# Designing a nanobody against a DnaA C-terminal domain-containing protein

The target is the chromosomal replication initiator DnaA C-terminal domain-containing protein from Sphingomonadaceae.

Target sequence: MDDLFPTQQIDRYASPQSLAEVTRAPVEVCKLIFEMGGCREGVEIIRSNARDMIVCEQRHAISWVARNYIGATFEQIGRALNLDHSVIVRSYARARLLRKMDPDFVDMSDRLSASVRRGTVQRTAARRGRL

Starting nanobody, numbered sequentially along the chain: QVQLQESGGGLVQPGGSLRLSCAASGRTSNIYFMSWFRQAPGKEREFVAVAFWRGNSTFYADSVQGRFTVSRDDAKNTVYLQMNSLKPEDTAVYYCAIAILSGYFIDDFYWGQGTQVTVSS

Structure prediction before any mutation:
Amino acid sequence: MDDLFPTQQIDRYASPQSLAEVTRAPVEVCKLIFEMGGCREGVEIIRSNARDMIVCEQRHAISWVARNYIGATFEQIGRALNLDHSVIVRSYARARLLRKMDPDFVDMSDRLSASVRRGTVQRTAARRGRL
Amino acid sequence: QVQLQESGGGLVQPGGSLRLSCAASGRTSNIYFMSWFRQAPGKEREFVAVAFWRGNSTFYADSVQGRFTVSRDDAKNTVYLQMNSLKPEDTAVYYCAIAILSGYFIDDFYWGQGTQVTVSS
Repeated sequence: MDDLFPTQQIDRYASPQSLAEVTRAPVEVCKLIFEMGGCREGVEIIRSNARDMIVCEQRHAISWVARNYIGATFEQIGRALNLDHSVIVRSYARARLLRKMDPDFVDMSDRLSASVRRGTVQRTAARRGRL
Repeated sequence: QVQLQESGGGLVQPGGSLRLSCAASGRTSNIYFMSWFRQAPGKEREFVAVAFWRGNSTFYADSVQGRFTVSRDDAKNTVYLQMNSLKPEDTAVYYCAIAILSGYFIDDFYWGQGTQVTVSS
């Protein structure tokens, strides 16, 4: 039996809010995905099954920032990234390793975490320069 | 600035084949990927296929998997889309796109003008 009203088609790539509605993931995590992807097409690639090294590292950074700075669960992050939560657990562990070993990954994940802080009430601006 | 030029579109019968080409010119250092999207009348633009530059990987939309093949020529900064077993639902304007990296973030993203593919009896 179909619904009495047709299900509205939502363009999940129109905005972080649209993605959050479709996936039932925190909008703040969806904002990270849009920040990294740069445009809807970049977001589509991040949420695809593409296995490119750069795409995978973007997913690792999103997972790490979402867990540490937003407090999202691995399941919530998985819904936002279109990945099973067990993949997110591994992605988070990989990000922790990359932060110890890869200065470019540190710069990427720091830049991404800074976008979270811009989305909140102004905090003390004592943190200038590298951390 | 990057310019993209698509070619190879046209009219073809169901079951037929076409090969699209897209050449990038201008400042093409640090290519992330080149990709194909399509838009049918009254529908949203949808992803078709992507060729990643550094990792040499490819990825396809489910609707074209097994029928379409994306390939590239690094020396010419050109991507190709071989379309086989074409169906009427493949009728669309096909757009080439290129993404340019700065670090891990997309710095620039460019679209071509598009090429019409019509699959009809």

Every structure and outcome described here is a computed prediction about the interface, and none is measured.

## The CDR3 loop

With glutamate in place of the binder's Phe105, the variant ranks far lower than the starting design. The phenyl ring lies against the target's Met36, Met108 and Arg111, whereas the glutamate variant has no reliably predicted binding position. A carboxylate probably suits the two nonpolar methionines poorly, even with an arginine nearby.

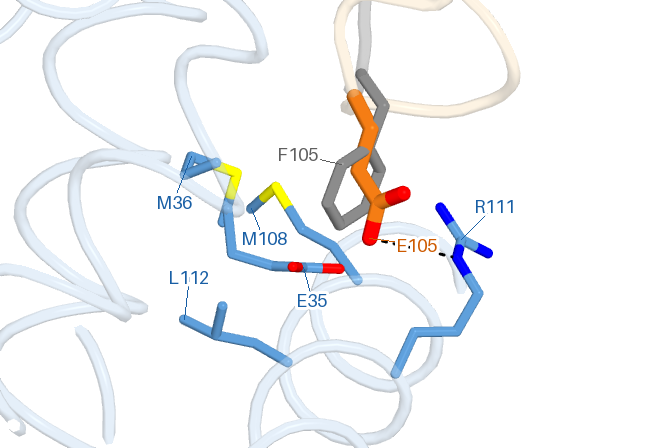
Glutamate (new, orange) in place of Phe105 (old, gray), with target residues including Met36, Met108 and Arg111 in blue. Here and below, any dashes link polar atoms that lie close in one sampled model; the discussion ignores those that don't recur across predictions.

Phenylalanine in place of the binder's Tyr104 is predicted to diminish binding greatly. The tyrosine touches the target's Ile54, Glu57, Asp104 and Met108, and forms a hydrogen bond to Glu57 and a backbone hydrogen bond to Gln58. Only a hydroxyl is removed, yet the modelled complex becomes uncertain, leaving no dependable new contacts to explain the drop.

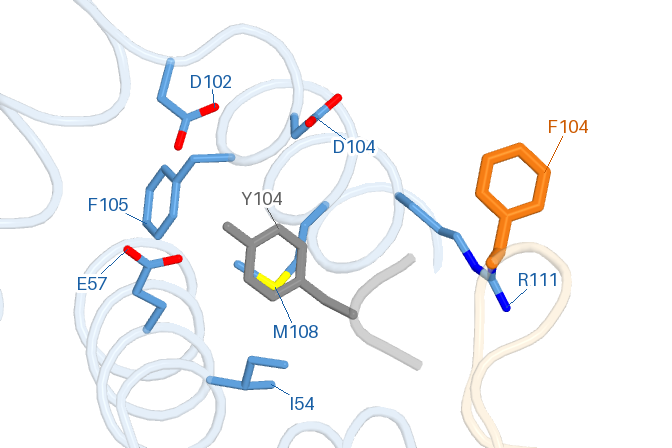
Phenylalanine in place of Tyr104, overlaid on the earlier design's pose, with the target's Ile54, Glu57 and Met108.

Predicted affinity decreases with glycine in place of the binder's Asp107. Neither residue keeps a consistent contact with the target, so the contacts offer no explanation. Glycine allows more backbone conformations and may loosen the loop.

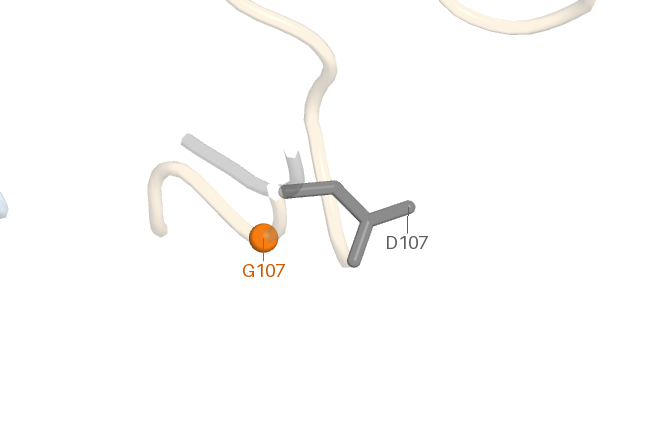
Glycine in place of Asp107, with no target residue near enough to be drawn.

A variant with tyrosine in place of Phe105 is expected to be a much weaker binder. Although the ring that meets the target's Met36, Met108 and Arg111 is preserved, the binder can no longer be placed with confidence. Together with the glutamate result, this suggests that the site has little tolerance for a polar group at the side chain's tip.

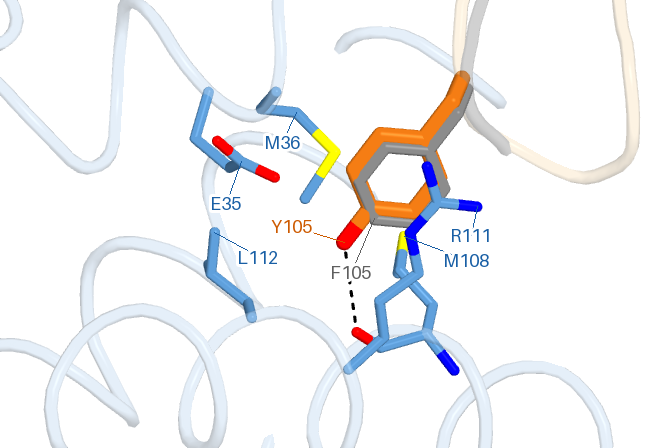
Tyrosine in place of Phe105, with the target's Met36, Met108, Arg111 and Leu112.

Valine in place of the binder's Ile106 is predicted to boost binding. Isoleucine only grazes the target's Gly37 and Gly42, while valine rests against Gly37 and forms a main-chain hydrogen bond with the backbone of the target's Met36. The binder's Phe105 also gains contact with the target's Leu112, so the loop appears to sit more snugly. This variant becomes the best design so far, and Val106 is carried forward.

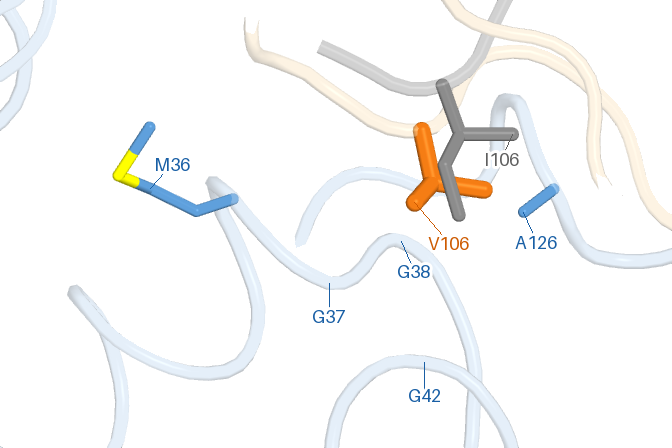
Valine in place of Ile106, with the target's Met36, Gly37 and Gly42.

## Aromatic residues across the three loops

With proline in place of Phe59 in CDR2 and tyrosine in place of Phe109 in CDR3, the predicted effect is strongly negative. Phe59 covers the target's Ser48, Asn49 and Ala50, whereas proline merely brushes the target's Glu44. Tyr109 keeps the old contact with the target's Cys39 and hydrogen-bonds to Glu41, which phenylalanine only leans on. The binder shifts, its Asp107 gaining a salt bridge to the target's Arg111 and its Ser57 losing a hydrogen bond to the target's Asp52. Losing the ring at position 59 is a plausible cause, but neither edit is tested alone.

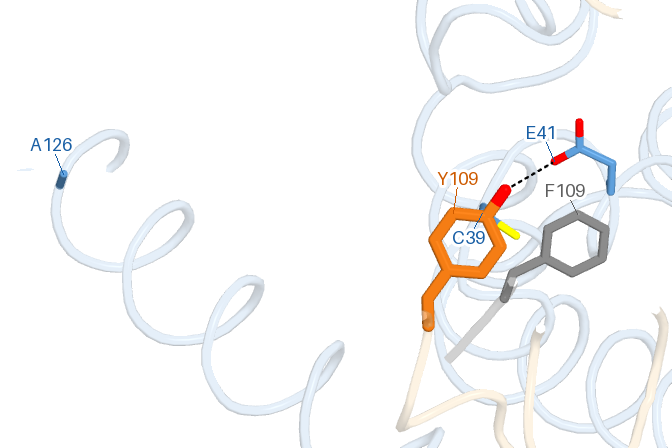
Tyrosine in place of Phe109, with the target's Cys39, Glu41 and Ala126.

Tyrosine in place of Phe33, in CDR1, leaves predicted affinity about the same. Either ring lies against the target's Ile45, and the binder's Tyr32 gains a hydrogen bond to the backbone of the target's Val55. The hydroxyl seems to be tolerated without clear benefit, and the best design so far keeps Phe33.

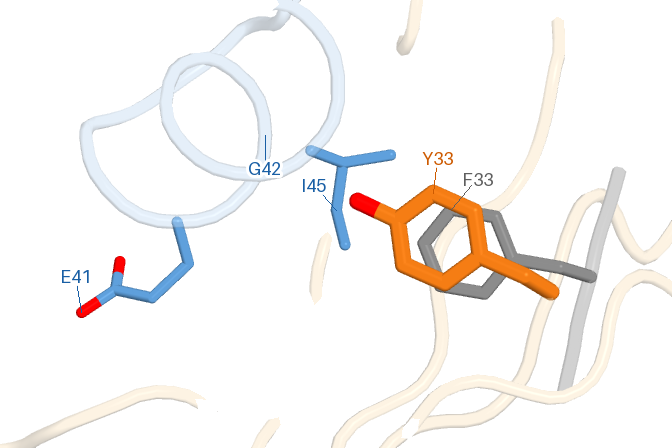
Tyrosine in place of Phe33, with the target's Glu41, Gly42 and Ile45.

Predicted affinity decreases sharply with leucine in place of Tyr104 in CDR3. Leucine still touches the target's Ile54, Glu57 and Met108 and keeps the backbone hydrogen bond to Gln58, but its side chain cannot hydrogen-bond to Glu57. That is the visible difference, although it need not be the cause: side-chain shape may also affect how the loop sits.

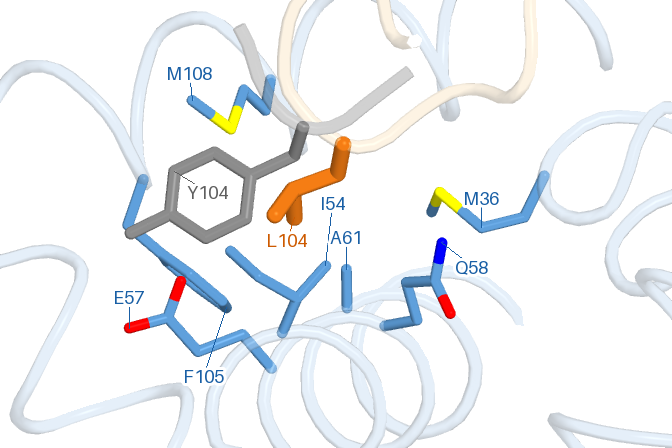
Leucine in place of Tyr104, with the target's Ile54, Glu57, Gln58 and Met108.

The variant with arginine in place of Phe52, in CDR2, ranks far lower than the best design so far. Phenylalanine nestles among the target's Ile45, Ala50, Asp52 and Val55, and with arginine no trustworthy arrangement of the complex emerges. Despite that aspartate, the patch is mostly nonpolar and probably accommodates a long, charged side chain badly.

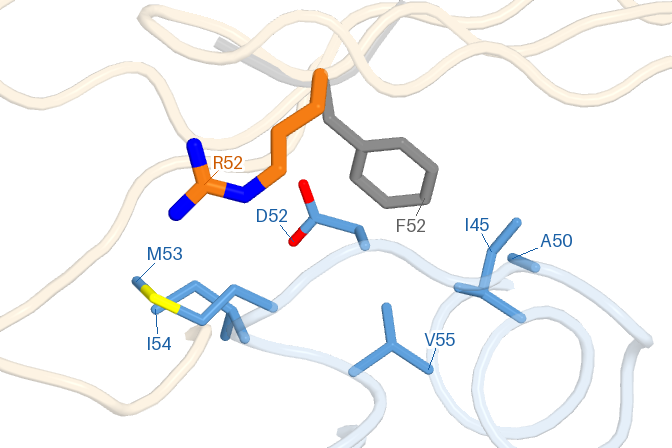
Arginine in place of Phe52, overlaid on the earlier design's pose, with the target's Ile45, Ala50, Asp52 and Val55.

## The surface around the target's Ile45 and Gln58

Phenylalanine in place of Val106, combined with glycine in place of Asp107, is predicted to diminish binding. In this CDR3 variant, Phe106 retains valine's contacts with the target's Met36 and Gly37 and also reaches Gly42, Ile45 and Gln58, while position 107 still makes no lasting contact. Among other rearrangements, the binder's Tyr32 moves its hydrogen bond from the target's Gln58 to Asp52, and the binder's Ser57 loses its bond to that aspartate. Because the glycine edit is unfavorable alone in the starting design, the decline cannot be assigned to the larger ring.

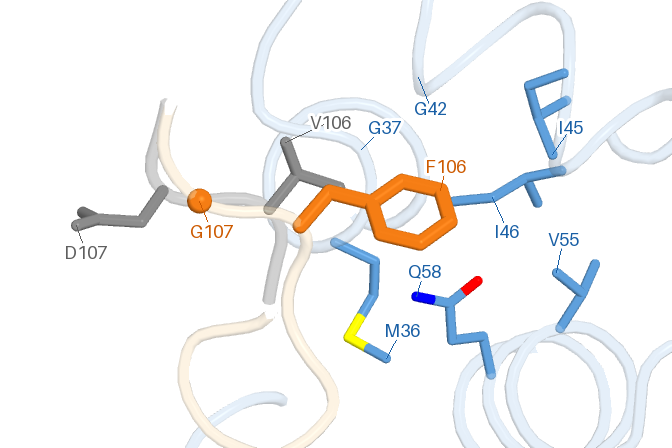
Phenylalanine in place of Val106 and glycine in place of Asp107, with the target's Met36, Gly37, Gly42, Ile45 and Gln58.

With valine in place of Phe33 in CDR1, the design is expected to be a far weaker binder. The ring's contact with the target's Ile45 disappears, and the binder adopts a different orientation in which valine meets the target's Gly38. Since tyrosine is tolerated here, a large ring reaching Ile45 probably helps to position the binder.

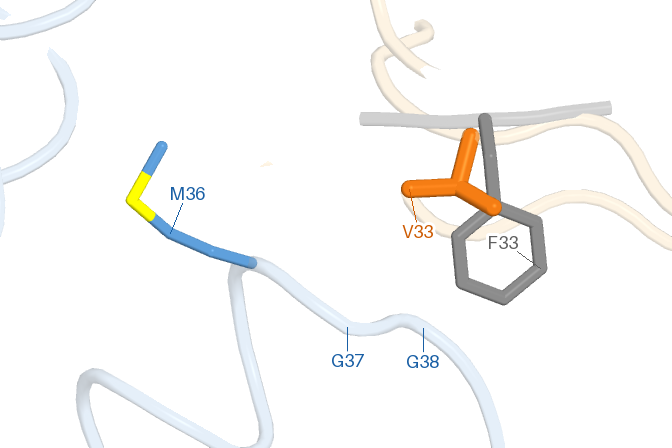
Valine in place of Phe33, with the old binder overlaid on the new pose beside the target's Met36, Gly37 and Gly38.

For glycine in place of Tyr32, also in CDR1, the predicted effect is positive. Tyrosine touches the target's Ile54 and Val55 and hydrogen-bonds to Gln58, whereas glycine has no persistent contact. The contacts do not explain the gain, though relief of crowding or backbone strain is possible. Gly32 joins Val106 in the best design so far.

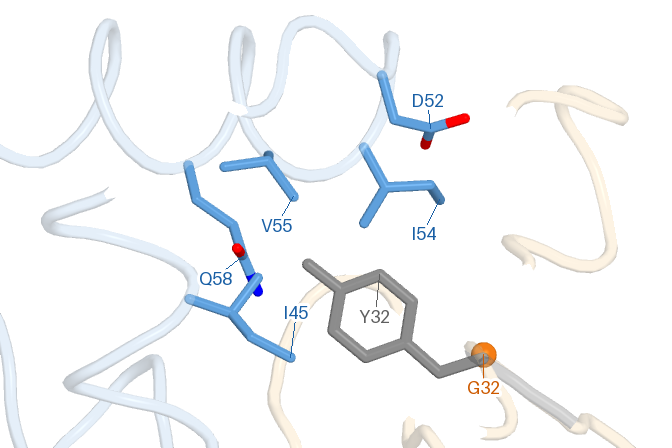
Glycine in place of Tyr32, with the target's Ile54, Val55 and Gln58.

## The CDR3 and CDR2 contacts

A variant with arginine in place of Ser102 and isoleucine in place of Val106, both in CDR3, ranks much lower. Serine scarcely reaches the target's Arg111, and arginine brings another positive charge close to it. Isoleucine keeps the contact with the target's Gly37 but loses the backbone hydrogen bond to Met36. Elsewhere, the binder's Leu101 leaves the target's Ile54, and the binder's Glu44 approaches the similarly charged Asp11 of the target. Repulsion and the reversal of a favorable edit may both contribute.

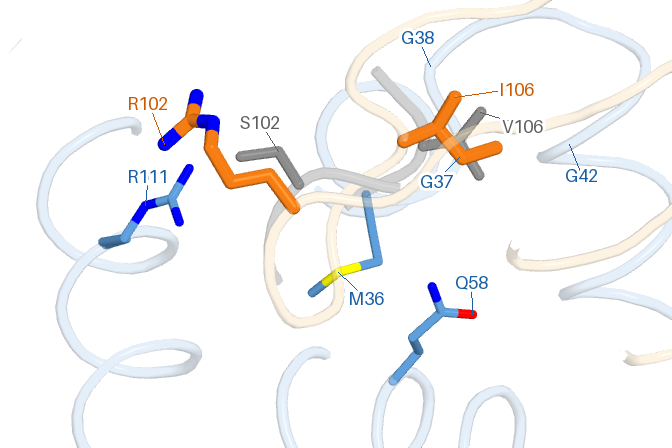
Arginine in place of Ser102 and isoleucine in place of Val106, with the target's Met36, Gly37 and Arg111.

Predicted affinity is essentially unchanged with proline in place of the binder's Tyr104. Proline gives up the target's Ile54 and Glu57, keeps Met108 and the backbone hydrogen bond to Gln58, and gains Met36. The hydrogen bond to Glu57 thus appears dispensable, at least in this design. Proline may compensate by stiffening the loop, which phenylalanine and leucine cannot do in the same way. The best design so far retains Tyr104.

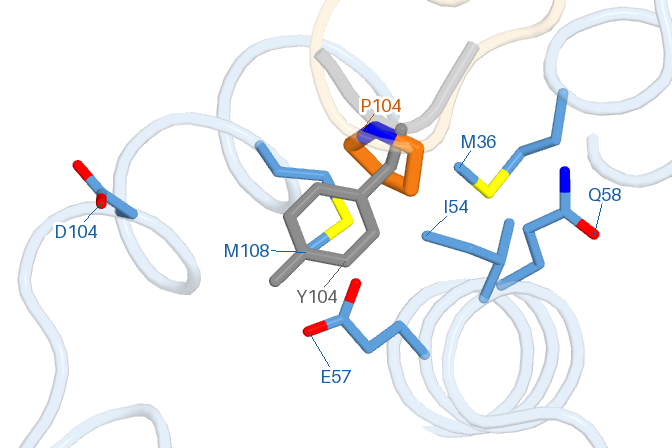
Proline in place of Tyr104, with the target's Met36, Glu57, Gln58 and Met108.

With leucine in place of Phe52 in CDR2 and asparagine in place of Ser102 in CDR3, predicted affinity increases. Leucine stays against the target's Ile45 and Asp52 but releases Ala50 and Val55, while asparagine, like serine, only skims the target's Arg111. The binder shifts so that its Phe33 also meets the target's Glu41 and Gly42, and its Asn56 gains a backbone hydrogen bond to the target's Asp52. Some contacts lapse, including that of the binder's Phe109 with the target's Glu41. The new seating may account for the gain, but neither edit can be credited alone, and both are kept.

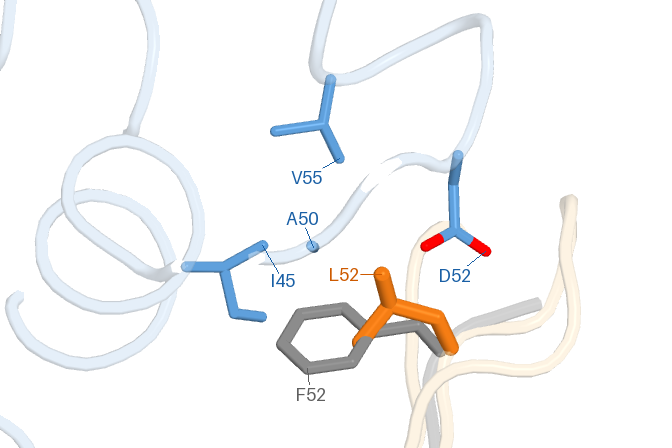
Leucine in place of Phe52, with the old binder overlaid on the new pose beside the target's Ile45, Ala50, Asp52 and Val55.

## The whole interface

The best design overall carries Gly32, Leu52, Asn102 and Val106. It ranks far higher than the starting design, and its interface is predicted with confidence.

Final sequence: QVQLQESGGGLVQPGGSLRLSCAASGRTSNIGFMSWFRQAPGKEREFVAVALWRGNSTFYADSVQGRFTVSRDDAKNTVYLQMNSLKPEDTAVYYCAIAILNGYFVDDFYWGQGTQVTVSS

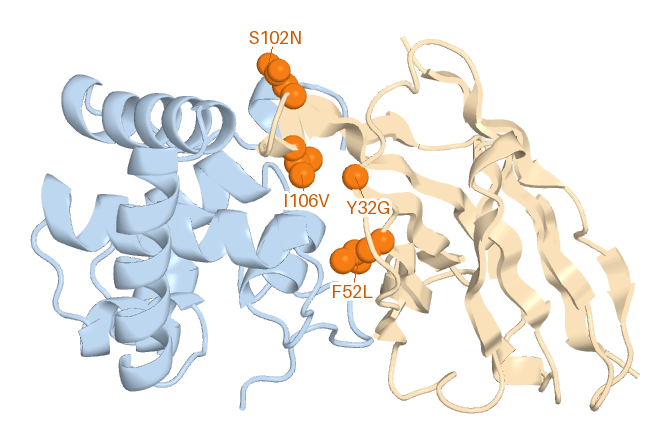
The final complex, with the target in pale blue, the binder in pale orange and the side chains that differ from the start as orange spheres.

The predictions favor a binder whose CDR3 fits closely against the target's Met36 and Met108. Binder position 105 prefers the nonpolar ring of phenylalanine to tyrosine or glutamate. Position 104 accepts tyrosine or proline, but fares poorly with phenylalanine or leucine. Valine is favored at 106, where the backbone bonds to the target's Met36, and aspartate is preferred to glycine at 107, where it forms a salt bridge with the target's Arg111 in the final model.

Around the target's Ile45, the predictions favor an aromatic ring at binder position 33 and a hydrophobic side chain at 52, with glycine preferred to tyrosine at 32. They argue against valine at 33 and arginine at 52. Less certainly, because the evidence comes from paired edits, they favor keeping the binder's Phe59 and Phe109, and using a neutral polar residue at 102 to avoid a positive charge beside the target's Arg111.